The starting design is a nanobody against a cupin from Actinomycetes.

Target: MTAAPIDLFSSFIHLDRSGQVSAGQPVFDSERDGWQVMTFHVETDADVHGDHWEIHTEADELVSCLTGGIRLHFRPEQPGEQTEGEAEGEAGGRTEEQVEEQVEEEIKLAAGTAVIVPRGRWHRITLDGPSDIMSVTLPRGSRLKKRTEV

Starting nanobody: QVQLVETGGGLVQPGGSLRLSCTASGFTLNNFIMNWVRQAPGKGLEWLSLIFRRSDYTSYADSVKGRFTISRDNAKNTLYLQMNSLQPDDTAVYFCARAARGFRIGDVDNLHHWGQGTQVTVSS

Predicted complex (target, then binder):
Amino acid sequence: MTAAPIDLFSSFIHLDRSGQVSAGQPVFDSERDGWQVMTFHVETDADVHGDHWEIHTEADELVSCLTGGIRLHFRPEQPGEQTEGEAEGEAGGRTEEQVEEQVEEEIKLAAGTAVIVPRGRWHRITLDGPSDIMSVTLPRGSRLKKRTEV
Amino acid sequence: QVQLVETGGGLVQPGGSLRLSCTASGFTLNNFIMNWVRQAPGKGLEWLSLIFRRSDYTSYADSVKGRFTISRDNAKNTLYLQMNSLQPDDTAVYFCARAARGFRIGDVDNLHHWGQGTQVTVSS
């Protein structure tokens, strides 16, 4: 096998548990046991599902900006520990519902920068212009959800 | 701005052939995953085929595999669908569409840039 350059925009890279690295068919494989390194050229917010939230539940994701500029937005976390307050709810004078304080967090990524997206965090991407994005994603358990807006 | 314009539809007899074209403007077609989708009268959207960016990788729905061929001419910034052995059940409006990041094959809900469509009618 002769090493040859791989066009990152025409192939996905597969990282398997054994440490094998291969260029594979450019298919998002939700049943694969391993991560995919996926490079995308994008030009509009629709190209990155700007009107949806994304979530990856089984692993953290790396999102890199290779060229251009992008912004990562995190949906404010729901009180995920409601059981801690509900079990003893009325006793102790708990005040719930700091929902109005929740604001989308935004991280600007210039070319050459990246962010680690924690598993279980709803997020979305918007563009400052045409960009190339590289993500390292474990595809299983990933979902999209339409964003509510005015 | 991003535009996709389908042409080449029309009336054809069963067993006939048509070639659809989709001309892109405002972007370079070869940088994106491009798809064909159809909608028969009174039916939902049916994904048909894709061609991957910067490669010869293609995929087809079972309903059209062996009869339809997707291709691309980068010099003309144009996507094609060659349709052979057409039958009345192929009657539909045919659309080309540009996929968003993370598109899964066959998932029409993740196609966000569409042409206006071209009508194909197959009748004896």
């Amino acid at each position: 096998m002769t090493a040859a350059p791989i066009d990152l925009f025409s192939s996905f890279i597969h990282l398997d548990r054994s440490g094998q690295v291969s260029a594979g068919q450019p298919v998002f494989d939700s049943e694969r046991d391993g991560w995919q390194v996926m490079t995308f050229h994008v030009e509009t917010d629709a190209d990155v599902h700007g009107d949806h939230w994304e979530i990856h539940t089984e692993a953290d994701e790396l999102v890199s900006c290779l060229t251009g500029g992008i912004r990562l937005h995190f949906r404010p976390e729901q009180p995920g520990e409601q059981t801690e307050g509900e079990a003893e709810g009325e006793a102790g004078g708990r005040t719930e519902e700091q929902v109005e304080e929740q604001v989308e967090e935004e991280i600007k990524l210039a070319a050459g920068t990246a962010v680690i997206v924690p598993r279980g965090r709803w997020h979305r991407i918007t563009l400052d212009g045409p960009s190339d994005i590289m993500s390292v994603t474990l595809p299983r358990g990933s979902r999209l959800k339409k964003r509510t807006e005015v | 701005q991003v535009q996709l314009v389908e042409t080449g539809g029309g009336l054809v007899q069963p067993g006939g052939s048509l070639r659809l074209s989709c001309t892109a403007s405002g972007f370079t077609l070869n940088n994106f995953i491009m798809n064909w989708v159809r909608q028969a009268p009174g039916k939902g959207l049916e994904w048909l085929s894709l061609i991957f960016r910067r490669s010869d990788y293609t995929s087809y729905a079972d309903s059209v595999k062996g009869r339809f061929t997707i291709s691309r001419d980068n010099a003309k910034n144009t996507l094609y669908l060659q349709m052979n052995s057409l039958q009345p059940d192929d009657t539909a409006v045919y659309f080309c569409a540009r996929a968003a990041r993370g598109f899964r094959i066959g998932d029409v809900d993740n196609l966000h840039h569409w042409g206006q469509g071209t009508q194909v009618t197959v009748s004896s």

All three binding loops reach the target. CDR1 rests on its His41 and Glu43, CDR2 lies over its Phe9, Ser10 and Pro26, and CDR3 runs along its Ala46 to His49 and reaches toward Phe40 and Glu54. Numbering is sequential along each chain, not an antibody scheme. Every structure and outcome here comes from computation rather than experiment.

Each trial modifies the template, meaning the best design so far.

## Trial 1: I33T+R53Q+N110D

The predicted effect of I33T+R53Q+N110D is positive, and this becomes the template. The shorter Gln53 keeps arginine's hydrogen bond to the target's Phe9 backbone but loses the one to Thr39. Binder position 110 stays against target His49, and position 33 makes no steady contact either way. The contacts do not explain the gain.

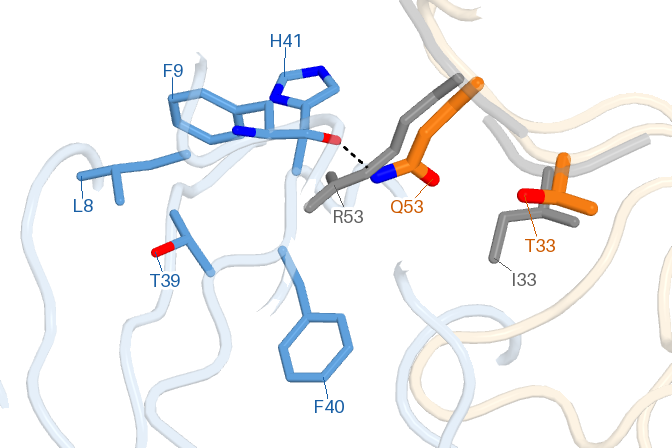
R53Q and I33T, with old side chains gray, new ones orange, and target residues including Phe9 and Thr39 blue. The close-ups each come from a single predicted structure, whose polar contacts are dashed; the text follows the consensus of the predictions, so the two can differ.

## Trial 2: F52M+R54S

F52M+R54S is predicted to weaken binding. The binder's Phe52 covers target Gln25, Pro26 and Val27, whereas methionine reaches only Pro26. Serine at 54 touches target Ser10 but gives up a salt bridge to Asp7 and contact with Phe9. Either loss could be responsible.

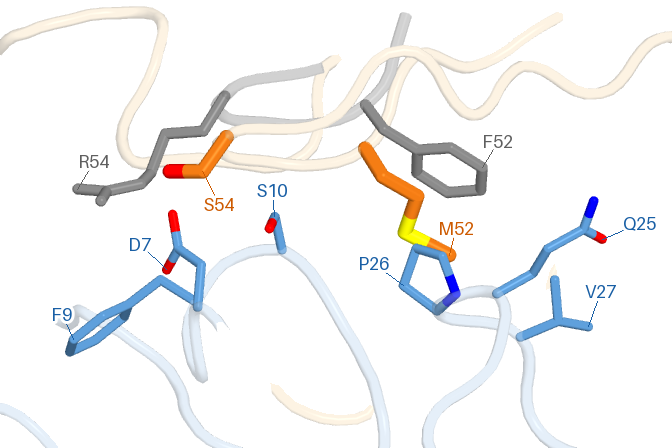
F52M and R54S with target Asp7, Phe9 and Pro26.

## Trial 3: R101N+G102E+H112F

With R101N+G102E+H112F, the nanobody is predicted to bind better, and all three carry forward. Asn101 keeps the backbone hydrogen bonds to target Asp47 and His49 but loses the Glu54 salt bridge. Phe112 stays on target Ala46 without histidine's bond to His49.

Where glycine hardly made contact, Glu102 lies against target Phe28, Met38 and Phe40. Filling that space may outweigh repulsion from the target's nearby Glu54 and Glu61, though no substitution is tested alone.

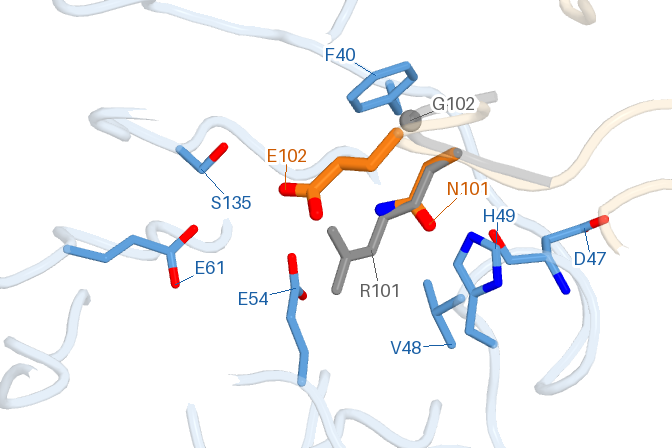
R101N and G102E with target Phe40, Glu54 and Glu61.

## Trial 4: F52Y+Q53F+H113V

F52Y+Q53F+H113V has a strongly negative predicted effect. No reliable pose emerges, so the new contacts are unknown. Phenylalanine and valine side chains cannot replace the hydrogen bonds from binder Gln53 to the target backbone and binder His113 to target Thr44, which may contribute.

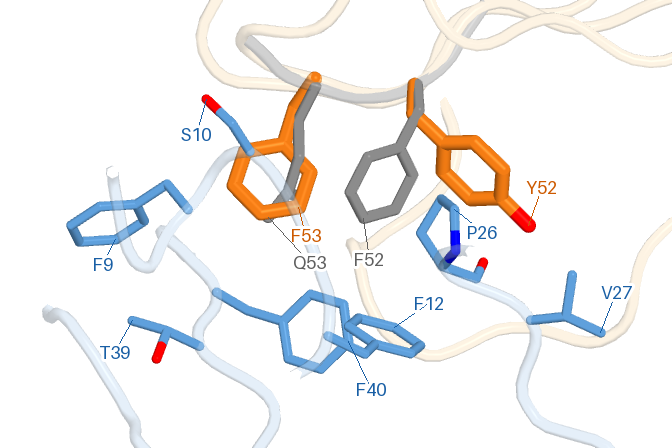
Q53F and F52Y laid onto the template's pose, near target Phe9, Pro26 and Thr39.

## Trial 5: Q53R+N101Y+F112H

The Q53R+N101Y+F112H variant is predicted to bind worse. Yet Tyr101 reaches target Ile125 and hydrogen-bonds to Glu54, Arg53 keeps its bonds to the target backbone, and His112 regains a bond to target His49. These richer contacts leave the decline unexplained.

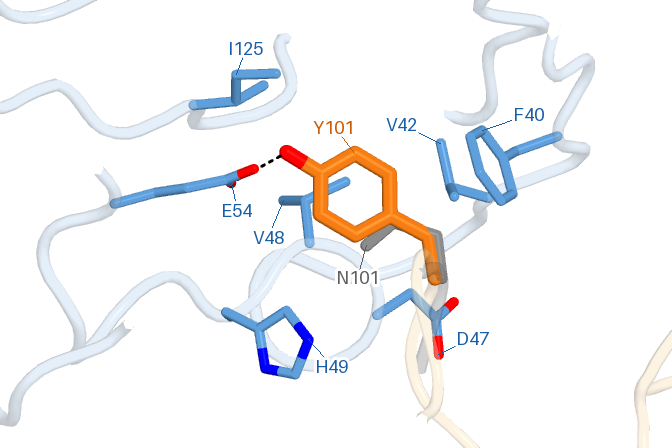
N101Y among target Phe40, Glu54 and Ile125.

## Trial 6: Q53L+Y57W+F112W

Q53L+Y57W+F112W is predicted to weaken binding greatly. Leucine at 53 cannot hydrogen-bond to the backbone of target Phe9 and Thr39, and Trp57 only grazes target Gln25, leaving Pro26. Trp112 spreads onto target His49, Asp51 and His52, apparently without compensating.

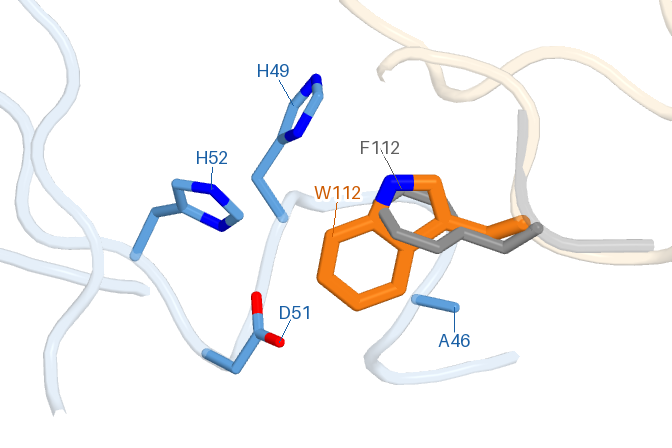
F112W beside target Ala46, His49, Asp51 and His52.

## Trial 7: F32L+E102Y+F112Y

After F32L+E102Y+F112Y, the design is predicted to bind far worse. Leu32 largely loses the ring's contact with target His41 and Glu43. Tyr102 leaves target Phe28 and Met38 for Val48 and His49, while binder Asn101 loses its hold on that same pair, suggesting that the bulky ring rearranges the loop. Tyr112 adds a hydrogen bond to target Asp47.

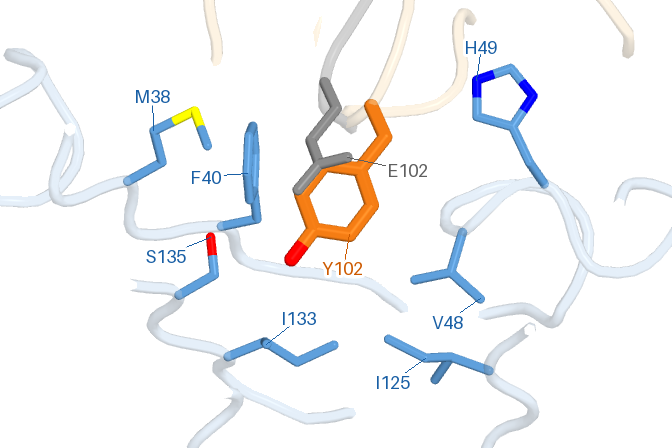
E102Y with target Met38, Phe40, Val48 and His49.

## Trial 8: F52Y+Q53R+N101F

For F52Y+Q53R+N101F, the predicted effect is sharply negative. Tyr52 trades target Ser10 and Phe12 for Gln25 and Val27, while Arg53 preserves the bonds to the target backbone. Phe101 gains target Ile125 but loses its backbone hydrogen bond to His49. As with tyrosine earlier, extra aromatic contact at 101 is no guarantee of improvement.

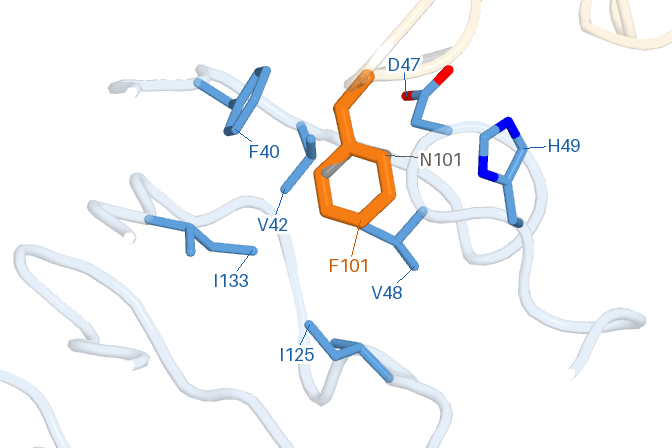
N101F among target Phe40, His49 and Ile125.

## Trial 9: F32W+F52L+Y57A

F32W+F52L+Y57A is predicted to bind much worse, and the nanobody cannot be placed with confidence. The substitutions enlarge the ring resting on target His41 and remove both rings around target Pro26. Poorer shape matching is a plausible cause, but there are no dependable contacts to check.

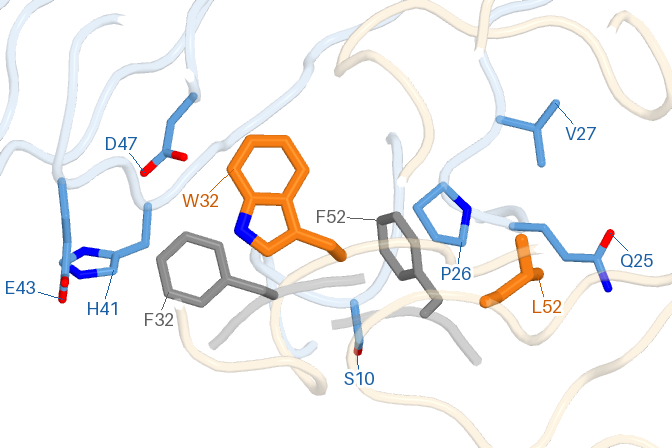
F52L and F32W with target Pro26, His41 and Glu43.

## Trial 10: N101R+H113R

N101R+H113R is predicted to strengthen binding and becomes the template. The restored Arg101 recovers its salt bridge to target Glu54 and lies along Phe40, Val42 and Val48. A long chain with a positive tip suits this greasy patch beside an acid, and may also offset the charge of binder Glu102. Arg113 loses histidine's bond to target Thr44 and finds no steady partner, so position 101 is the likelier contributor.

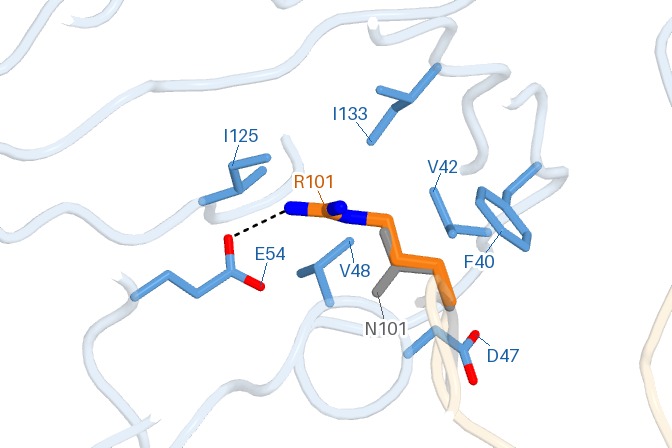
N101R with target Phe40, Val42, Val48 and Glu54.

## Trial 11: F52Y+R98S

The predicted effect of F52Y+R98S is strongly negative. Serine at 98 removes the salt bridge to target Asp47, and Tyr52 again leaves target Ser10 and Phe12. The pose shifts, moving binder Phe32 from target His41 and Glu43 to Asp47. The lost salt bridge may help hold the nanobody in register.

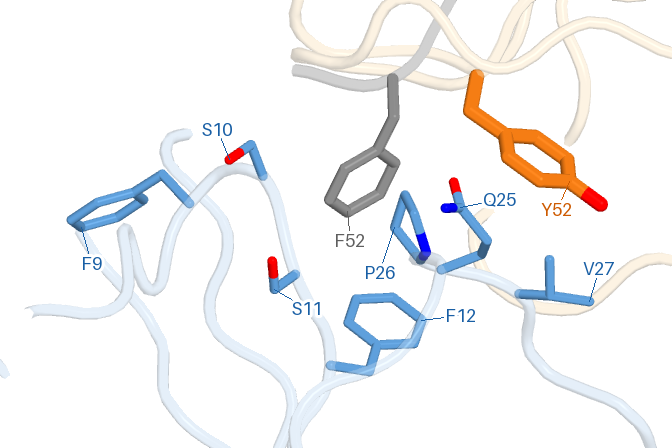
F52Y with target Ser10, Phe12, Pro26 and Val27.

## Trial 12: S55E+R104S

S55E+R104S is predicted to weaken binding substantially. Glu55 only brushes target Ser10, where serine fitted, and binder Arg54 loses its backbone bond to that residue. Ser104 replaces arginine's packing against target Phe28 with a hydrogen bond to its backbone. Either site could account for the drop.

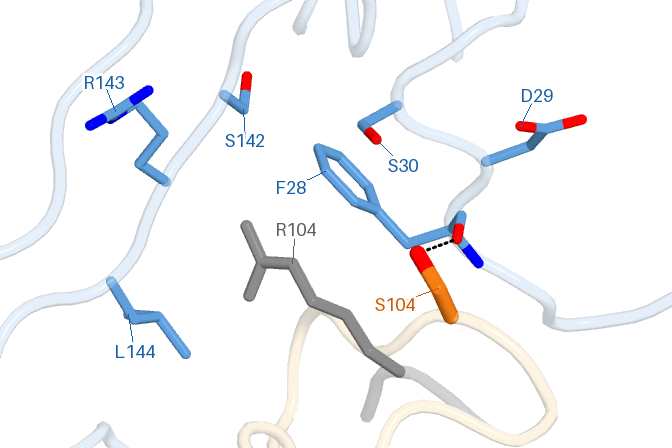
R104S near target Phe28 and Ser142.

## Trial 13: E102G+D110H

With E102G+D110H, the nanobody is predicted to bind far worse. Glycine at 102 surrenders close contact with target Phe28, Met38 and Phe40, plus a hydrogen bond to Ser135, probably leaving a gap. His110 touches target His49 and Leu144 but lacks aspartate's hydrogen bond to His49.

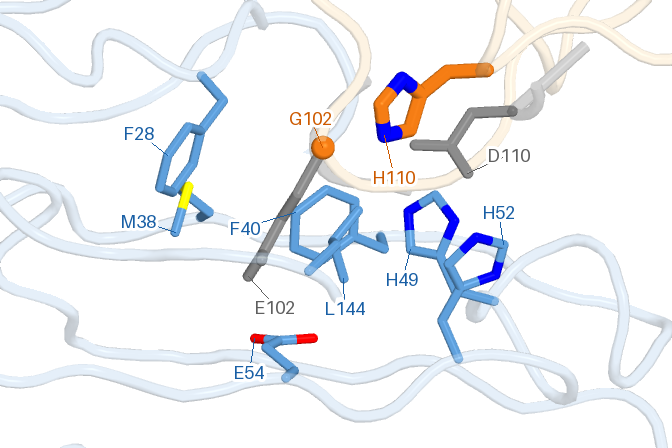
E102G and D110H with target Phe28, Met38, Phe40 and His49.

## Trial 14: N31V+F32L+Y57F

N31V+F32L+Y57F has a large negative predicted effect. Val31 scarcely reaches target His41, and Leu32 abandons it for target Asp47 as the pose shifts. Phe57 keeps target Gln25 but loses Pro26. Binder Glu102 finds new hydrogen bonds to target His56 and Thr137, which seem a poor exchange for the original seating.

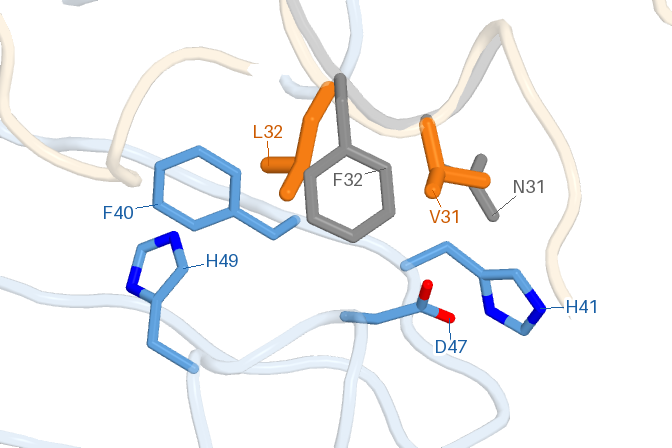
F32L and N31V near target His41 and Asp47, with the old binder laid onto the new pose.

## Trial 15: E102G+D110N+F112H

E102G+D110N+F112H is predicted to bind worse. Gly102 again withdraws from the target's Phe28, Met38 and Phe40. This time Asn110 retains the hydrogen bond to target His49, and His112 adds bonds to target Ala46 and Asp47, perhaps explaining why the decline is smaller than in trial 13.

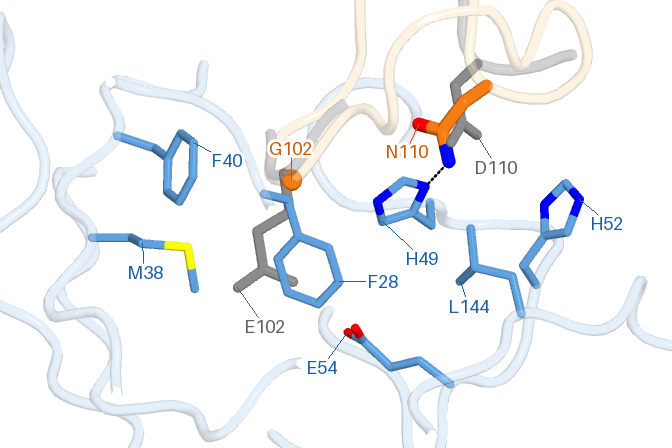
E102G and D110N with target Phe28, Phe40 and His49.

## Trial 16: R54W+A100I

R54W+A100I is predicted to weaken binding severely. Trp54 stays on target Phe9 but loses the backbone hydrogen bond to Ser10, along with arginine's charge. Ile100 contacts target His49 instead of Asp47. Extra bulk at either site may disturb the fit.

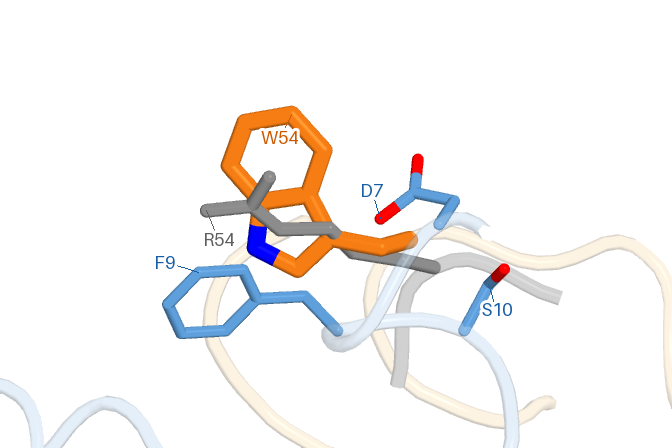
R54W beside target Asp7, Phe9 and Ser10.

## What the target wants

The best design comes from trial 10. It carries I33T+R53Q+G102E+N110D+H112F+H113R and is predicted to bind far better than the start, with a confidently modelled interface.

Final nanobody: QVQLVETGGGLVQPGGSLRLSCTASGFTLNNFTMNWVRQAPGKGLEWLSLIFQRSDYTSYADSVKGRFTISRDNAKNTLYLQMNSLQPDDTAVYFCARAAREFRIGDVDDLFRWGQGTQVTVSS

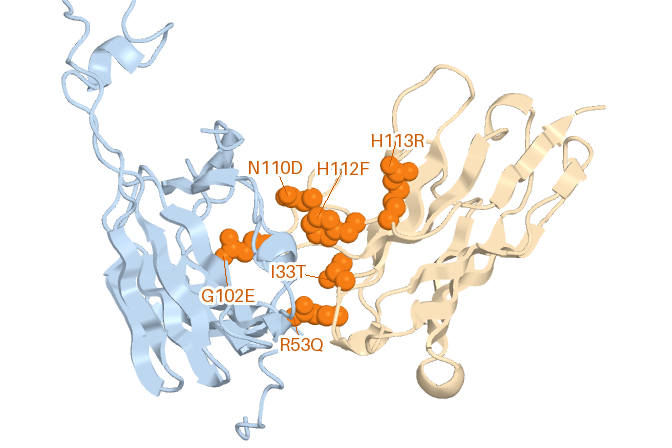
The final complex, with the target pale blue, the binder pale orange, and side chains that differ from the start as orange spheres.

Because substitutions always come in groups, preferences at single positions are inferences. In the binder's CDR3, the predictions favor Arg98 and Arg101 to pair with target Asp47 and Glu54. They favor Glu102, long and flexible, to cover target Phe28, Met38 and Phe40 and reach Ser135. Alongside these, Arg104 lies on target Phe28, a small polar residue at 110 bonds to target His49, and Phe112 covers target Ala46.

In the other loops, the predictions favor Phe32 against target His41, Phe52 and Tyr57 around target Pro26, and a hydrogen-bond donor such as Gln53 facing the target backbone. Arg54 and a small Ser55 hold the target's Phe9 and Ser10.

The predictions disfavor designs with leucine at binder position 32, replacements for Phe52, hydrophobic residues at 53, aromatic rings at 101, or glycine or tyrosine at 102. Added contact from bulkier side chains tends not to pay when it displaces existing hydrogen bonds.